The target was a zinc-binding dehydrogenase from Streptomyces.

Target sequence: MKSGETVVMDGAAGGVGSVAVQIARHLGATVIGTASERNHEYLRSLGAEPVTYGEGFVERVRAVAKKGVDAAFDAAGKGSLSALV

Starting antibody Fv: VH: QVQLVQSGAEVKKPGSSVKVSCKASGGSVSRNAISWVRQAPGQGLEWMGWIFAVIGETNYAQKFQGRVIITADESSNTAYMELNSLKSEDTAVYYCAKERLLIGDLGPGTVFLLPDIWGQGTMVTVSS VL: DIVLTQTPLSLPVSLGDQASISCRSSQSLLHSNGNTFLHWYLQKPGQSPKLLIYKVSNRESGVPDRFSGSGSGTDFTLKISRVEAEDLGVYFCSQVTKNLRTTFGAGTKLELK

Computed backbone of the complex, before any changes:
Amino acid sequence: MKSGETVVMDGAAGGVGSVAVQIARHLGATVIGTASERNHEYLRSLGAEPVTYGEGFVERVRAVAKKGVDAAFDAAGKGSLSALV
Amino acid sequence: QVQLVQSGAEVKKPGSSVKVSCKASGGSVSRNAISWVRQAPGQGLEWMGWIFAVIGETNYAQKFQGRVIITADESSNTAYMELNSLKSEDTAVYYCAKERLLIGDLGPGTVFLLPDIWGQGTMVTVSS
Amino acid sequence: DIVLTQTPLSLPVSLGDQASISCRSSQSLLHSNGNTFLHWYLQKPGQSPKLLIYKVSNRESGVPDRFSGSGSGTDFTLKISRVEAEDLGVYFCSQVTKNLRTTFGAGTKLELK
């Protein structure tokens, strides 16, 4: 992961996901995290841009990641991110 | 609580490679940063590198860059350290450790690591 | 790389003595957020290292209060107020950089006179 890359973190508001967000931010990545709306302010406080999952999530990510997505990570273990890469 | 159990001792010839395993229980190897530290007989501790597998990130000490490969396998919950082109000075006990992530009172995008849970160590002897 | 220099390399004691171990870094370890990531480990013979003190002065759970850490900038000290037999072994200081790279001191062997 290089400085200036954009990454998507699935399950970003969970225990492991929030740590992964902070490590990726520390390494200089722009982080887009998936979470329920109630956790969006929490994700912003960690330095991530939140998006909600479900129908239309690919479009929501692409609207935020105007330069595209360099990697996607499944911090929740759900296996839902292949569509973005 | 996380526990780390390492593979058994190995005897190797110069120029060969070794791959040491570190199996975790009570936690996920892929969701933690796992580090490797070695100790030559009668010497101090030498950090080799770490992996944070959930984000596919590795970091190697400059001394080992190009010779060490640290990997993780989520299905077996096992981390590995491979050291290539072995020399007699690579004779050491090799430890894996789980990193504690020091966050909370740091600003956004700031994390520090702390090896807090250690495996039992693996003796690797390199001799002709 | 940051170099950690420990003194002394060997510290002979009698049980009940106070012991003091120094760790000096080649650069200030004060991070811009006010934290210092300087840690202490004990390695008993035949065992893996065990964390004693993290962030200069915080005792790890289960570590007796006879262990204390102090210091700032480049100079750090581990003190044992009354040495017990279980305290014998090699003490290492360590630090982690903002690039998440770790270095260790060479160690101080605490041993009986």
């Amino acid at each position: 992961m290089k400085s200036g890359e954009t990454v998507v973190m699935d399950g970003a508001a969970g225990g492991v996901g929030s740590v992964a967000v902070q490590i990726a931010r520390h390494l200089g990545a722009t982080v887009i995290g998936t979470a329920s709306e109630r956790n969006h302010e929490y994700l912003r406080s960690l330095g991530a841009e939140p998006v909600t999952y479900g129908e239309g999530f690919v479009e929501r990510v692409r609207a935020v990641a105007k330069k595209g997505v360099d990697a996607a990570f499944d911090a929740a273990g759900k296996g839902s991110l292949s569509a973005l890469v | 609580q996380v526990q780390l159990v390492q593979s058994g001792a190995e005897v190797k010839k110069p120029g060969s490679s070794v791959k040491v395993s570190c199996k975790a229980s009570g936690g996920s190897v892929s969701r933690n940063a796992i580090s490797w530290v070695r100790q030559a007989p009668g010497q101090g501790l030498e950090w080799m590198g770490w992996i944070f597998a959930v984000i596919g990130e590795t970091n190697y000490a400059q001394k080992f860059q190009g010779r060490v490969i640290i990997t993780a396998d989520e299905s077996s919950n096992t981390a590995y350290m491979e050291l290539n082109s072995l020399k007699s000075e690579d004779t050491a006990v090799y430890y894996c450790a789980k990193e504690r992530l020091l966050i909370g009172d740091l600003g956004p995008g700031t994390v520090f690591l702390l090896p807090d849970i250690w495996g039992q160590g693996t003796m690797v002897t390199v001799s002709s | 790389d940051i170099v950690l220099t420990q003194t002394p390399l060997s510290l002979p004691v009698s049980l009940g003595d106070q012991a003091s171990i120094s760790c000096r870094s080649s650069q200030s370890l004060l991070h811009s957020n006010g934290n210092t990531f300087l840690h202490w480990y004990l390695q008993k013979p035949g065992q893996s290292p065990k964390l004693l003190i993290y962030k200069v002065s915080n005792r790890e759970s289960g570590v007796p209060d006879r262990f204390s850490g102090s210091g700032s900038g480049t100079d750090f000290t581990l003190k044992i107020s009354r040495v017990e037999a279980e305290d014998l072994g090699v003490y290492f200081c360590s630090q982690v950089t903002k690039n998440l790279r770790t270095t260790f001191g060479a160690g101080t062997k605490l041993e009986l006179k």

Every structure and binding effect described here was predicted in silico, and none was measured.

Trial 1 changed H:glycine 109 to leucine and H:threonine 110 to proline in CDR-H3. (H: and L: mark the antibody's heavy and light chains, target residues carry no prefix, and each chain is numbered sequentially.) The starting design had no reliable pose, so the old residues had no assignable contacts. The variant underperformed the starting design in silico. It could not be placed reliably either, which left the result unexplained. The starting design remained the parent sequence, the best so far and the basis for the next mutations.

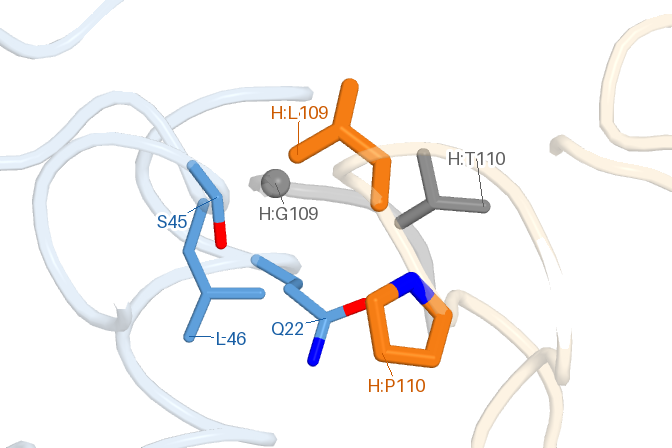
H:glycine 109 to leucine and H:threonine 110 to proline near Gln22, Ser45 and Leu46, with the old binder overlaid on the new pose, old side chains in gray, new ones in orange and target residues in blue. Only one of the repeated predictions is pictured each time, with dashes for its possible hydrogen bonds; the discussion ignores those that don't recur across predictions.

Trial 2 changed H:phenylalanine 52 to tryptophan and H:glutamate 57 to valine in CDR-H2, where contacts were likewise undefined. This pair underperformed the parent sequence in silico and was dropped. No dependable pose emerged to suggest why.

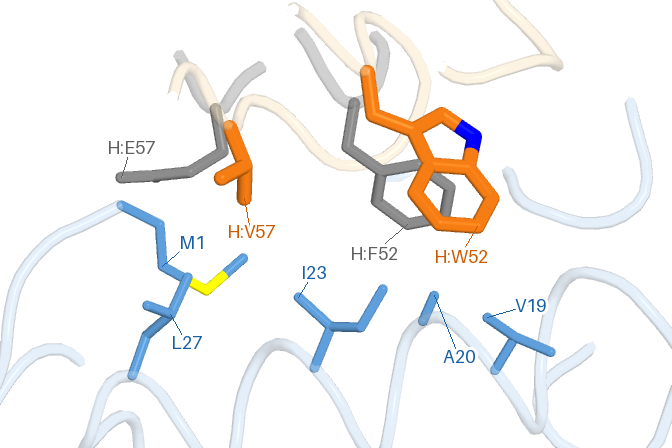
H:phenylalanine 52 to tryptophan and H:glutamate 57 to valine, with Met1, Val19, Ala20, Ile23 and Leu27.

Trial 3 took H:proline 108 to phenylalanine and H:valine 111 to glutamine, both CDR-H3 residues without assignable partners. In silico, the variant underperformed and was set aside. Its placement was again too uncertain to interpret.

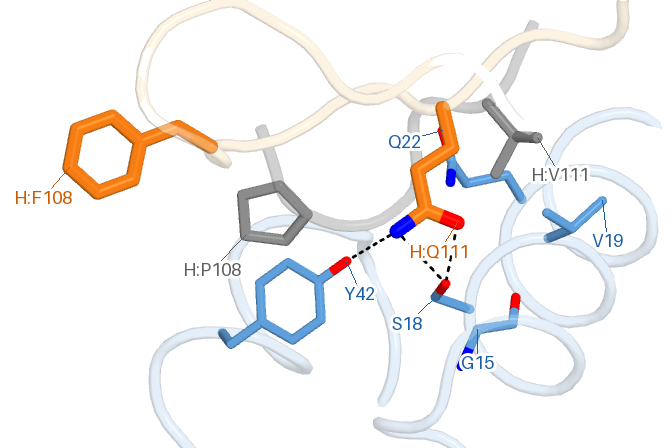
H:proline 108 to phenylalanine and H:valine 111 to glutamine near Val19, Gln22 and Tyr42, with the old binder overlaid on the new pose.

Trial 4 made a single mutation in CDR-L3, L:leucine 100 to phenylalanine. The leucine's contacts were unknown. The variant outperformed the parent sequence in silico and replaced it. A credible pose appeared, with L:Phe100 resting against the helical residues Gln22, Ile23 and His26. The gain belonged to this mutation alone, probably because a broad, nonpolar ring covered that surface better than a branched aliphatic chain.

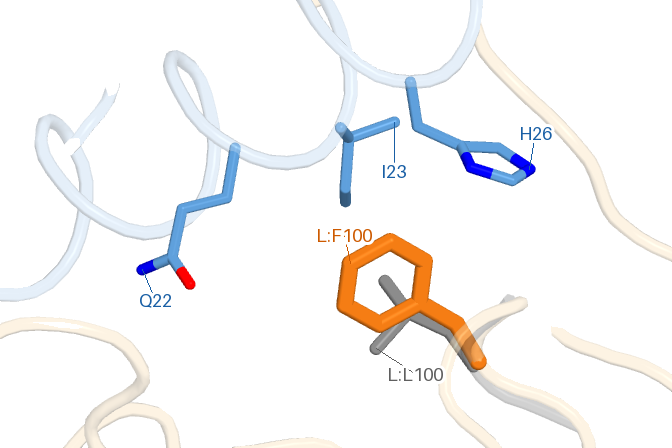
L:leucine 100 to phenylalanine near Gln22, Ile23 and His26, with the old binder overlaid on the new pose.

Trial 5 changed H:glycine 107 to lysine and H:leucine 113 to phenylalanine in CDR-H3. Neither old residue touched the target consistently. The pair outperformed the parent sequence in silico, and both mutations were kept. H:Phe113 reached Ile23, while H:Lys107 found no stable partner. Extra hydrophobic cover for Ile23 was a plausible reason, although the two effects were not separated.

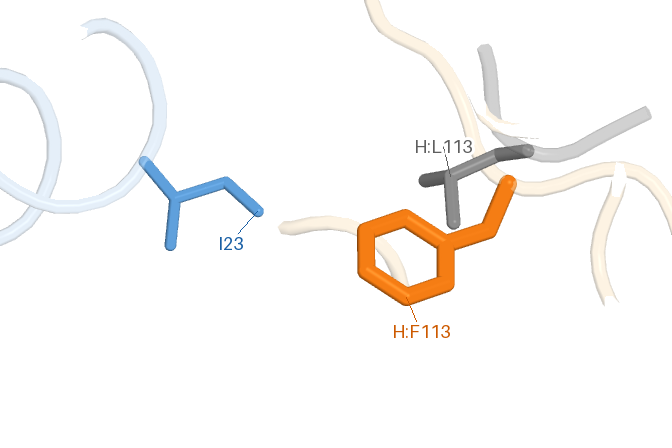
H:leucine 113 to phenylalanine beside Ile23.

Trial 6 combined H:arginine 31 to tyrosine in CDR-H1 with H:proline 108 to tyrosine. The arginine had hydrogen-bonded to the backbone of Ala75 in a target loop, and the proline had rested on Ser45. The combination underperformed in silico and was discarded. H:Tyr31 bonded to the Asp74 backbone and lay against Ala75 and Gly77, but H:Tyr108 made no lasting contact and H:Val54 left Val16. The new loop contacts apparently did not offset the losses on the helices.

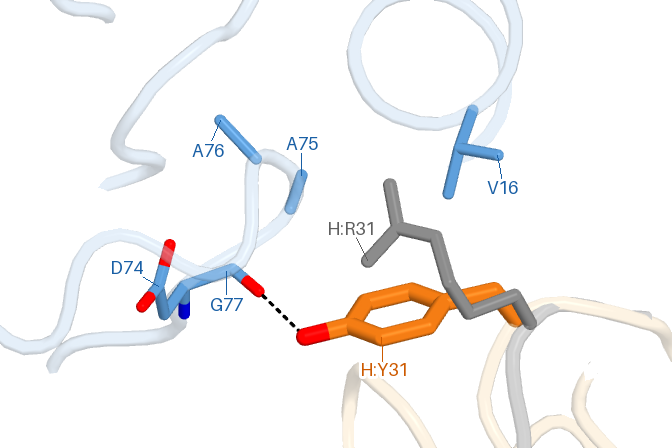
H:arginine 31 to tyrosine, with Val16 and Asp74 through Gly77.

Trial 7 paired H:isoleucine 55 to tryptophan in CDR-H2 with H:proline 108 to tyrosine. The isoleucine had nestled among Met1, Met9, Ala20, Ile23 and Phe73, and the proline against Ser45. The variant underperformed the parent sequence in silico by a wide margin and was rejected. It had no reliable pose. Since H:Tyr108 had also featured in the milder loss of trial 6, the tryptophan was the likelier cause, perhaps being too bulky for that hydrophobic pocket.

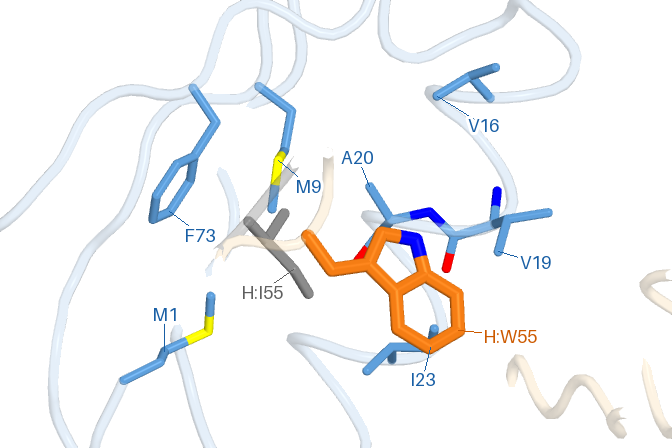
H:isoleucine 55 to tryptophan among Met1, Met9, Ala20, Ile23 and Phe73, with the variant overlaid on the earlier design's pose.

Trial 8 changed H:leucine 101 to arginine and H:phenylalanine 113 to tyrosine. These CDR-H3 residues had contacted Val19 and Ile23, respectively. In silico the pair underperformed severely, and the parent sequence stood. The antibody could no longer be placed with confidence. Both mutations brought polar groups to nonpolar contacts, where burying a charge or hydroxyl without a partner would probably be costly.

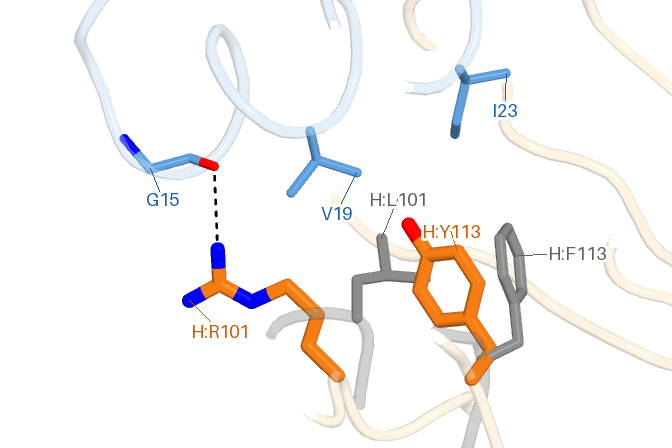
H:leucine 101 to arginine and H:phenylalanine 113 to tyrosine, with Gly15, Val19 and Ile23.

Trial 9 took H:phenylalanine 52 to tyrosine and L:phenylalanine 100 to histidine. The heavy-chain ring had covered Val16, Val19, Ala20 and Ile23, and the light-chain ring Ile23 and His26. The variant greatly underperformed in silico and was not kept. No trustworthy pose remained. Both replacements were aromatic but more polar, suggesting that at least one site needed hydrophobicity as well as a ring.

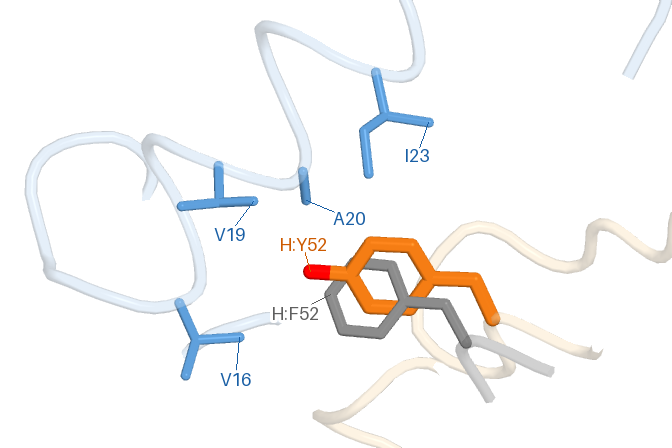
H:phenylalanine 52 to tyrosine, with Val16, Val19, Ala20 and Ile23.

Trial 10 changed H:leucine 102 to tryptophan in CDR-H3 and L:lysine 98 to threonine in CDR-L3. The leucine had leaned on Val19, while the lysine had only grazed His26. This design outperformed the parent sequence in silico and took its place. H:Trp102 spanned Gly15 and Val19, and H:Leu106 gained contacts with Gly15, Ser18 and Val19. L:Thr98 still just brushed His26. Glycine leaves open space on a helix surface, which the large indole may have filled, though its effect was not isolated.

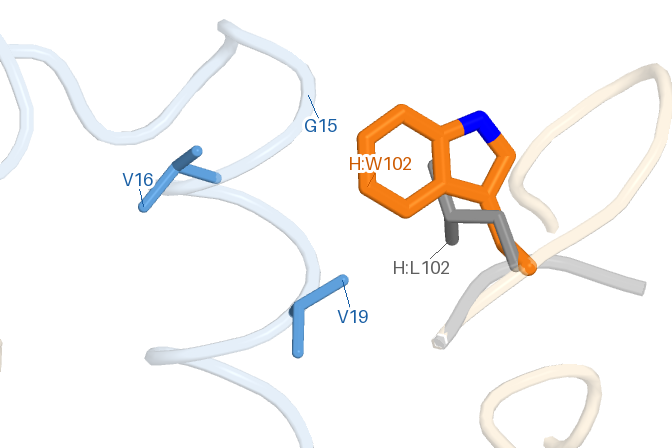
H:leucine 102 to tryptophan, with Gly15, Val16 and Val19.

Trial 11 changed H:lysine 107 to glycine and H:proline 108 to glycine. By then the lysine's backbone was hydrogen-bonded to Gln22, and the proline sat against Ser45 and Leu46. The double mutant underperformed in silico and was dropped. H:Gly107 only skimmed Tyr42, and H:Gly108 had no consistent partner. H:Trp102 lost Gly15, and H:Leu106 lost Gly15 and Ser18. Added glycines probably made the loop too flexible to hold these neighbors in position.

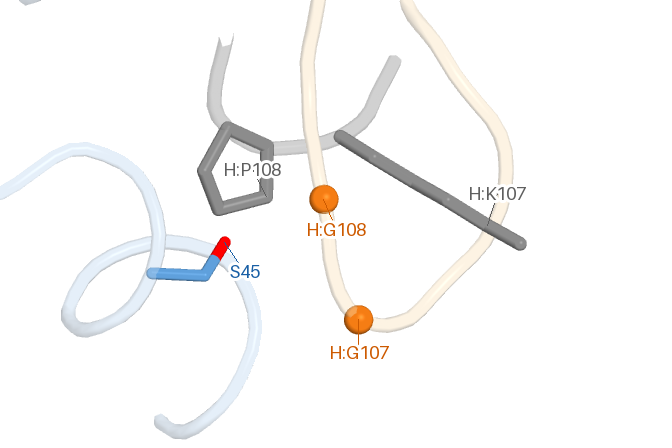
H:lysine 107 to glycine and H:proline 108 to glycine near Ser45, with the old binder overlaid on the new pose.

Trial 12 took H:arginine 31 to glycine and L:phenylalanine 100 to glycine. The arginine had touched Val16 and bonded to the Ala75 backbone, and the phenylalanine had lain against His26. The result underperformed heavily in silico, leaving the parent sequence unchanged. Its pose was indeterminate. Removing both side chains presumably cost support at separate parts of the site, in unknown shares.

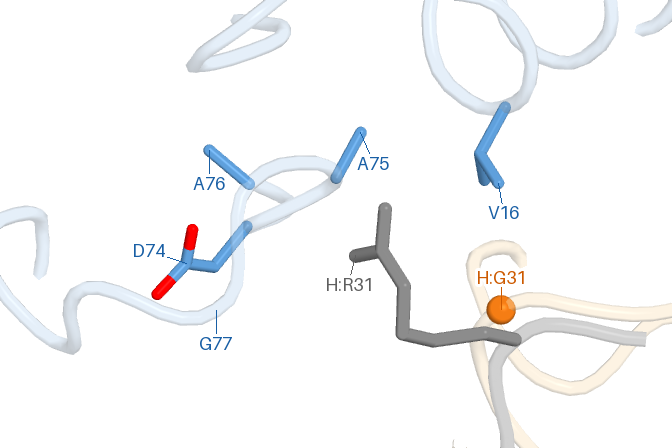
H:arginine 31 to glycine, with Val16 and Asp74 through Gly77.

Trial 13 combined H:phenylalanine 112 to methionine in CDR-H3 with L:phenylalanine 100 to tryptophan. H:Phe112 had made no persistent contact, and L:Phe100 had rested on His26. In silico, the combination outperformed the parent sequence, and both mutations were carried forward. L:Trp100 reached Ile23 as well as His26, while H:Met112 remained without a regular partner. H:Phe52 gained Val16, although H:Val111 left Ile23 and L:Asn99 lost a hydrogen bond to His26. The larger ring may have bridged adjacent helical turns better, but an indirect effect of the methionine could not be excluded.

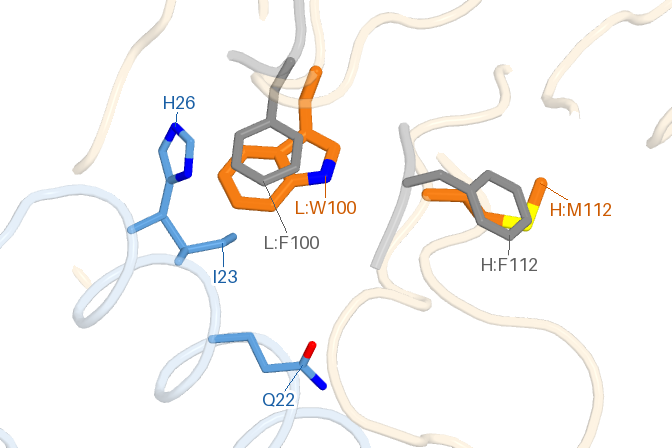
L:phenylalanine 100 to tryptophan and H:phenylalanine 112 to methionine, with Gln22, Ile23 and His26.

Trial 14 changed H:isoleucine 55 to valine and H:leucine 101 to valine. The isoleucine had occupied the pocket of Met1, Met9, Ala20, Ile23 and Phe73, and the leucine had met Val19. The variant underperformed sharply in silico and was discarded. It yielded no convincing pose. Each side chain stayed hydrophobic but lost a carbon, so reach and shape seemed to matter at one or both positions.

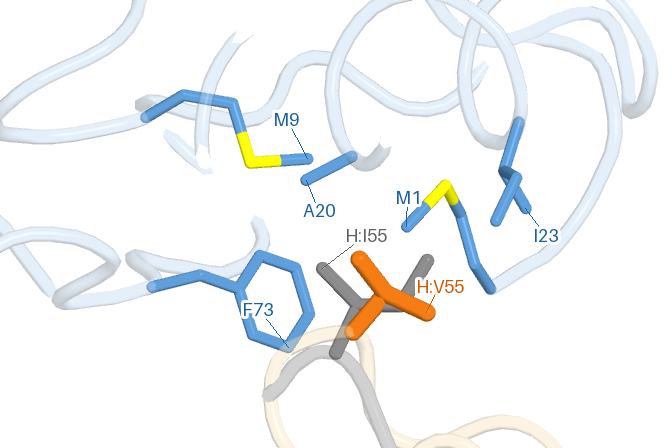
H:isoleucine 55 to valine among Met1, Met9, Ala20, Ile23 and Phe73.

Trial 15 took H:leucine 101 to glycine and H:proline 108 to glutamate, replacing residues that had touched Val19 and the Ser45–Leu46 patch, respectively. By a large margin, the pair underperformed in silico, and neither was retained. H:Gly101 scarcely reached Val19, and H:Glu108 held no contact. H:Phe113 picked up Val19 and L:Trp100 picked up Gln22, but H:Leu106 left Ser18 and Val19, and the H:Lys107 backbone bond to Gln22 disappeared. The pattern suggested a less well seated CDR-H3.

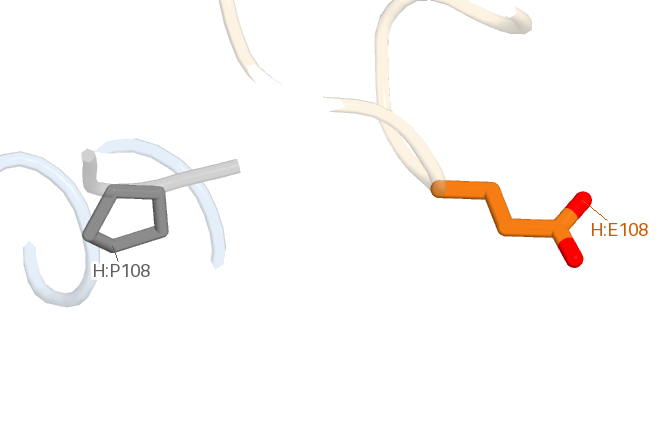
H:proline 108 to glutamate, with the old binder overlaid on the new pose and no target residue drawn.

Trial 16 changed H:glutamate 57 to phenylalanine and H:proline 108 to leucine. The glutamate had hydrogen-bonded to the Met1 backbone and touched Met1 and Leu27, while the proline had met Ser45 and Leu46. This variant strongly underperformed the parent sequence in silico and was set aside. The pose shifted, with H:Phe57 against Ile23 and Leu27 and H:Leu108 lacking a stable contact. H:Ile103 gained Val19, but H:Trp102 lost Gly15 and Val19, and H:Leu106 lost Gly15. Added hydrophobic surface apparently could not replace the glutamate's hydrogen bond, the proline's rigidity, or both.

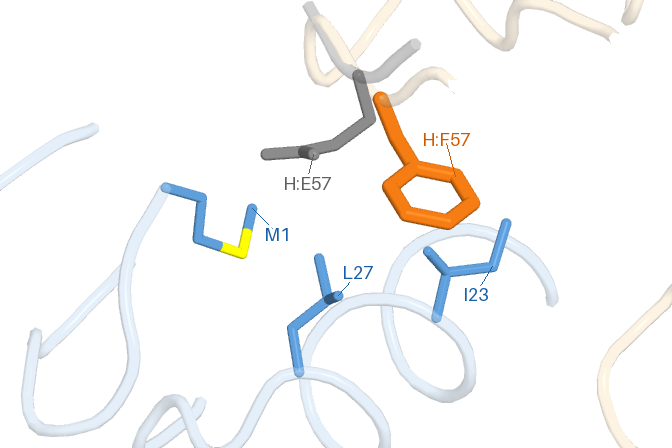
H:glutamate 57 to phenylalanine, with Met1, Ile23 and Leu27.

Trial 17 paired H:arginine 31 to glycine with H:proline 108 to glycine. The arginine had engaged Val16 and Ala75, and the proline Ser45 and Leu46. In silico the design underperformed badly and was rejected. The antibody adopted a different pose, in which the H:Gly31 backbone bonded to His26 and H:Gly108 had no lasting partner. The original side chains may have helped to fix its orientation.

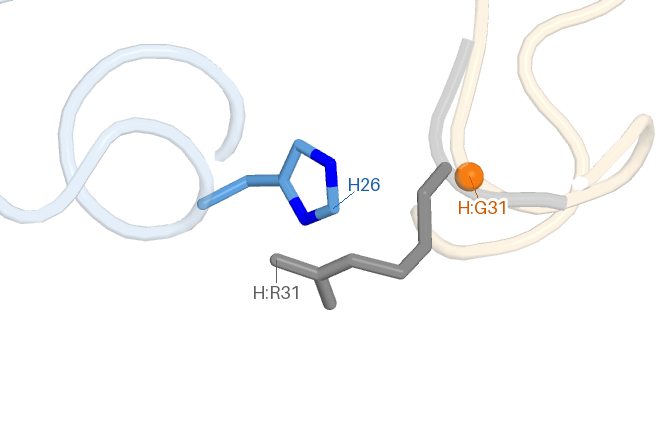
H:arginine 31 to glycine near His26, with the old binder overlaid on the new pose.

Trial 18 changed H:isoleucine 55 to valine and H:threonine 110 to asparagine. The isoleucine had filled its hydrophobic pocket, whereas the threonine had only brushed Gln22. The variant greatly underperformed in silico, and the parent sequence was retained. H:Val55 kept Met1, Met9 and Ala20 but fell short of Ile23 and Phe73. H:Asn110 made no consistent contact, and the H:Lys107 backbone bond to Gln22 was lost. An underfilled pocket would fit both this result and trial 14, although the valine was never tested alone.

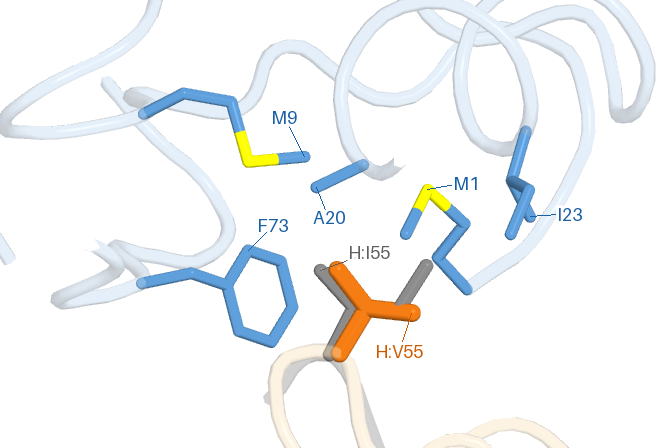
H:isoleucine 55 to valine, with Met1, Met9, Ala20, Ile23 and Phe73.

The best design overall came from trial 13. It far outperformed the starting design in silico, and its interface was predicted with moderate confidence. It differed from the start by carrying H:Trp102, H:Lys107, H:Met112, H:Phe113, L:Thr98 and L:Trp100.

Final sequence: VH: QVQLVQSGAEVKKPGSSVKVSCKASGGSVSRNAISWVRQAPGQGLEWMGWIFAVIGETNYAQKFQGRVIITADESSNTAYMELNSLKSEDTAVYYCAKERLWIGDLKPGTVMFLPDIWGQGTMVTVSS VL: DIVLTQTPLSLPVSLGDQASISCRSSQSLLHSNGNTFLHWYLQKPGQSPKLLIYKVSNRESGVPDRFSGSGSGTDFTLKISRVEAEDLGVYFCSQVTTNWRTTFGAGTKLELK

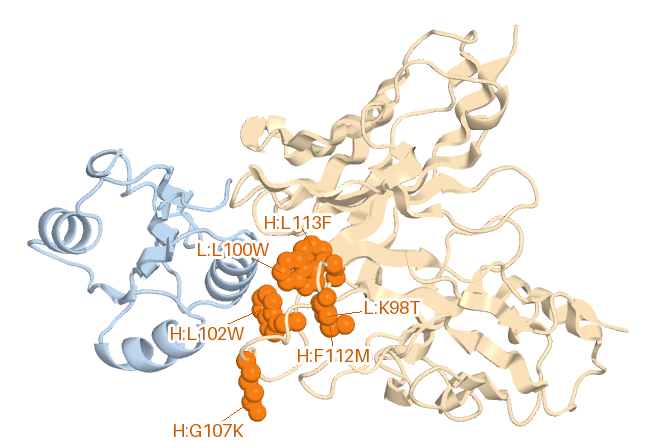
The whole final complex, with the target in pale blue, the binder in pale orange and side chains that differ from the start as orange spheres.

The predictions favored close hydrophobic cover of the target's helical surface from Gly15 to His26. Large aromatics suited it: H:Trp102 over Gly15, Val16 and Val19, H:Phe52 across Val16, Val19, Ala20 and Ile23, H:Phe113 on Ile23, and L:Trp100 on Ile23 and His26. Aliphatic H:Val54, H:Leu101, H:Leu106 and H:Val111 completed the cover, and H:Ile55 appeared well sized for the pocket lined by Met1, Met9 and Phe73.

Around that core, the favored design kept hydrogen bonds from H:Arg31 and H:Glu57 to the target backbone at Ala75 and Met1. It also kept H:Pro108 against Ser45 and Leu46, in a loop whose backbone bonded to Tyr42 through H:Leu106 and to Gln22 through H:Lys107 and H:Gly109.

The predictions disfavored designs that put polar or charged groups in the core, resized H:Ile55, shortened H:Leu101, or replaced H:Arg31, H:Glu57 or H:Pro108. Only the advantage of phenylalanine over leucine at L:100 was tested in isolation, so the other preferences remained inferences from paired mutations and modelled contacts.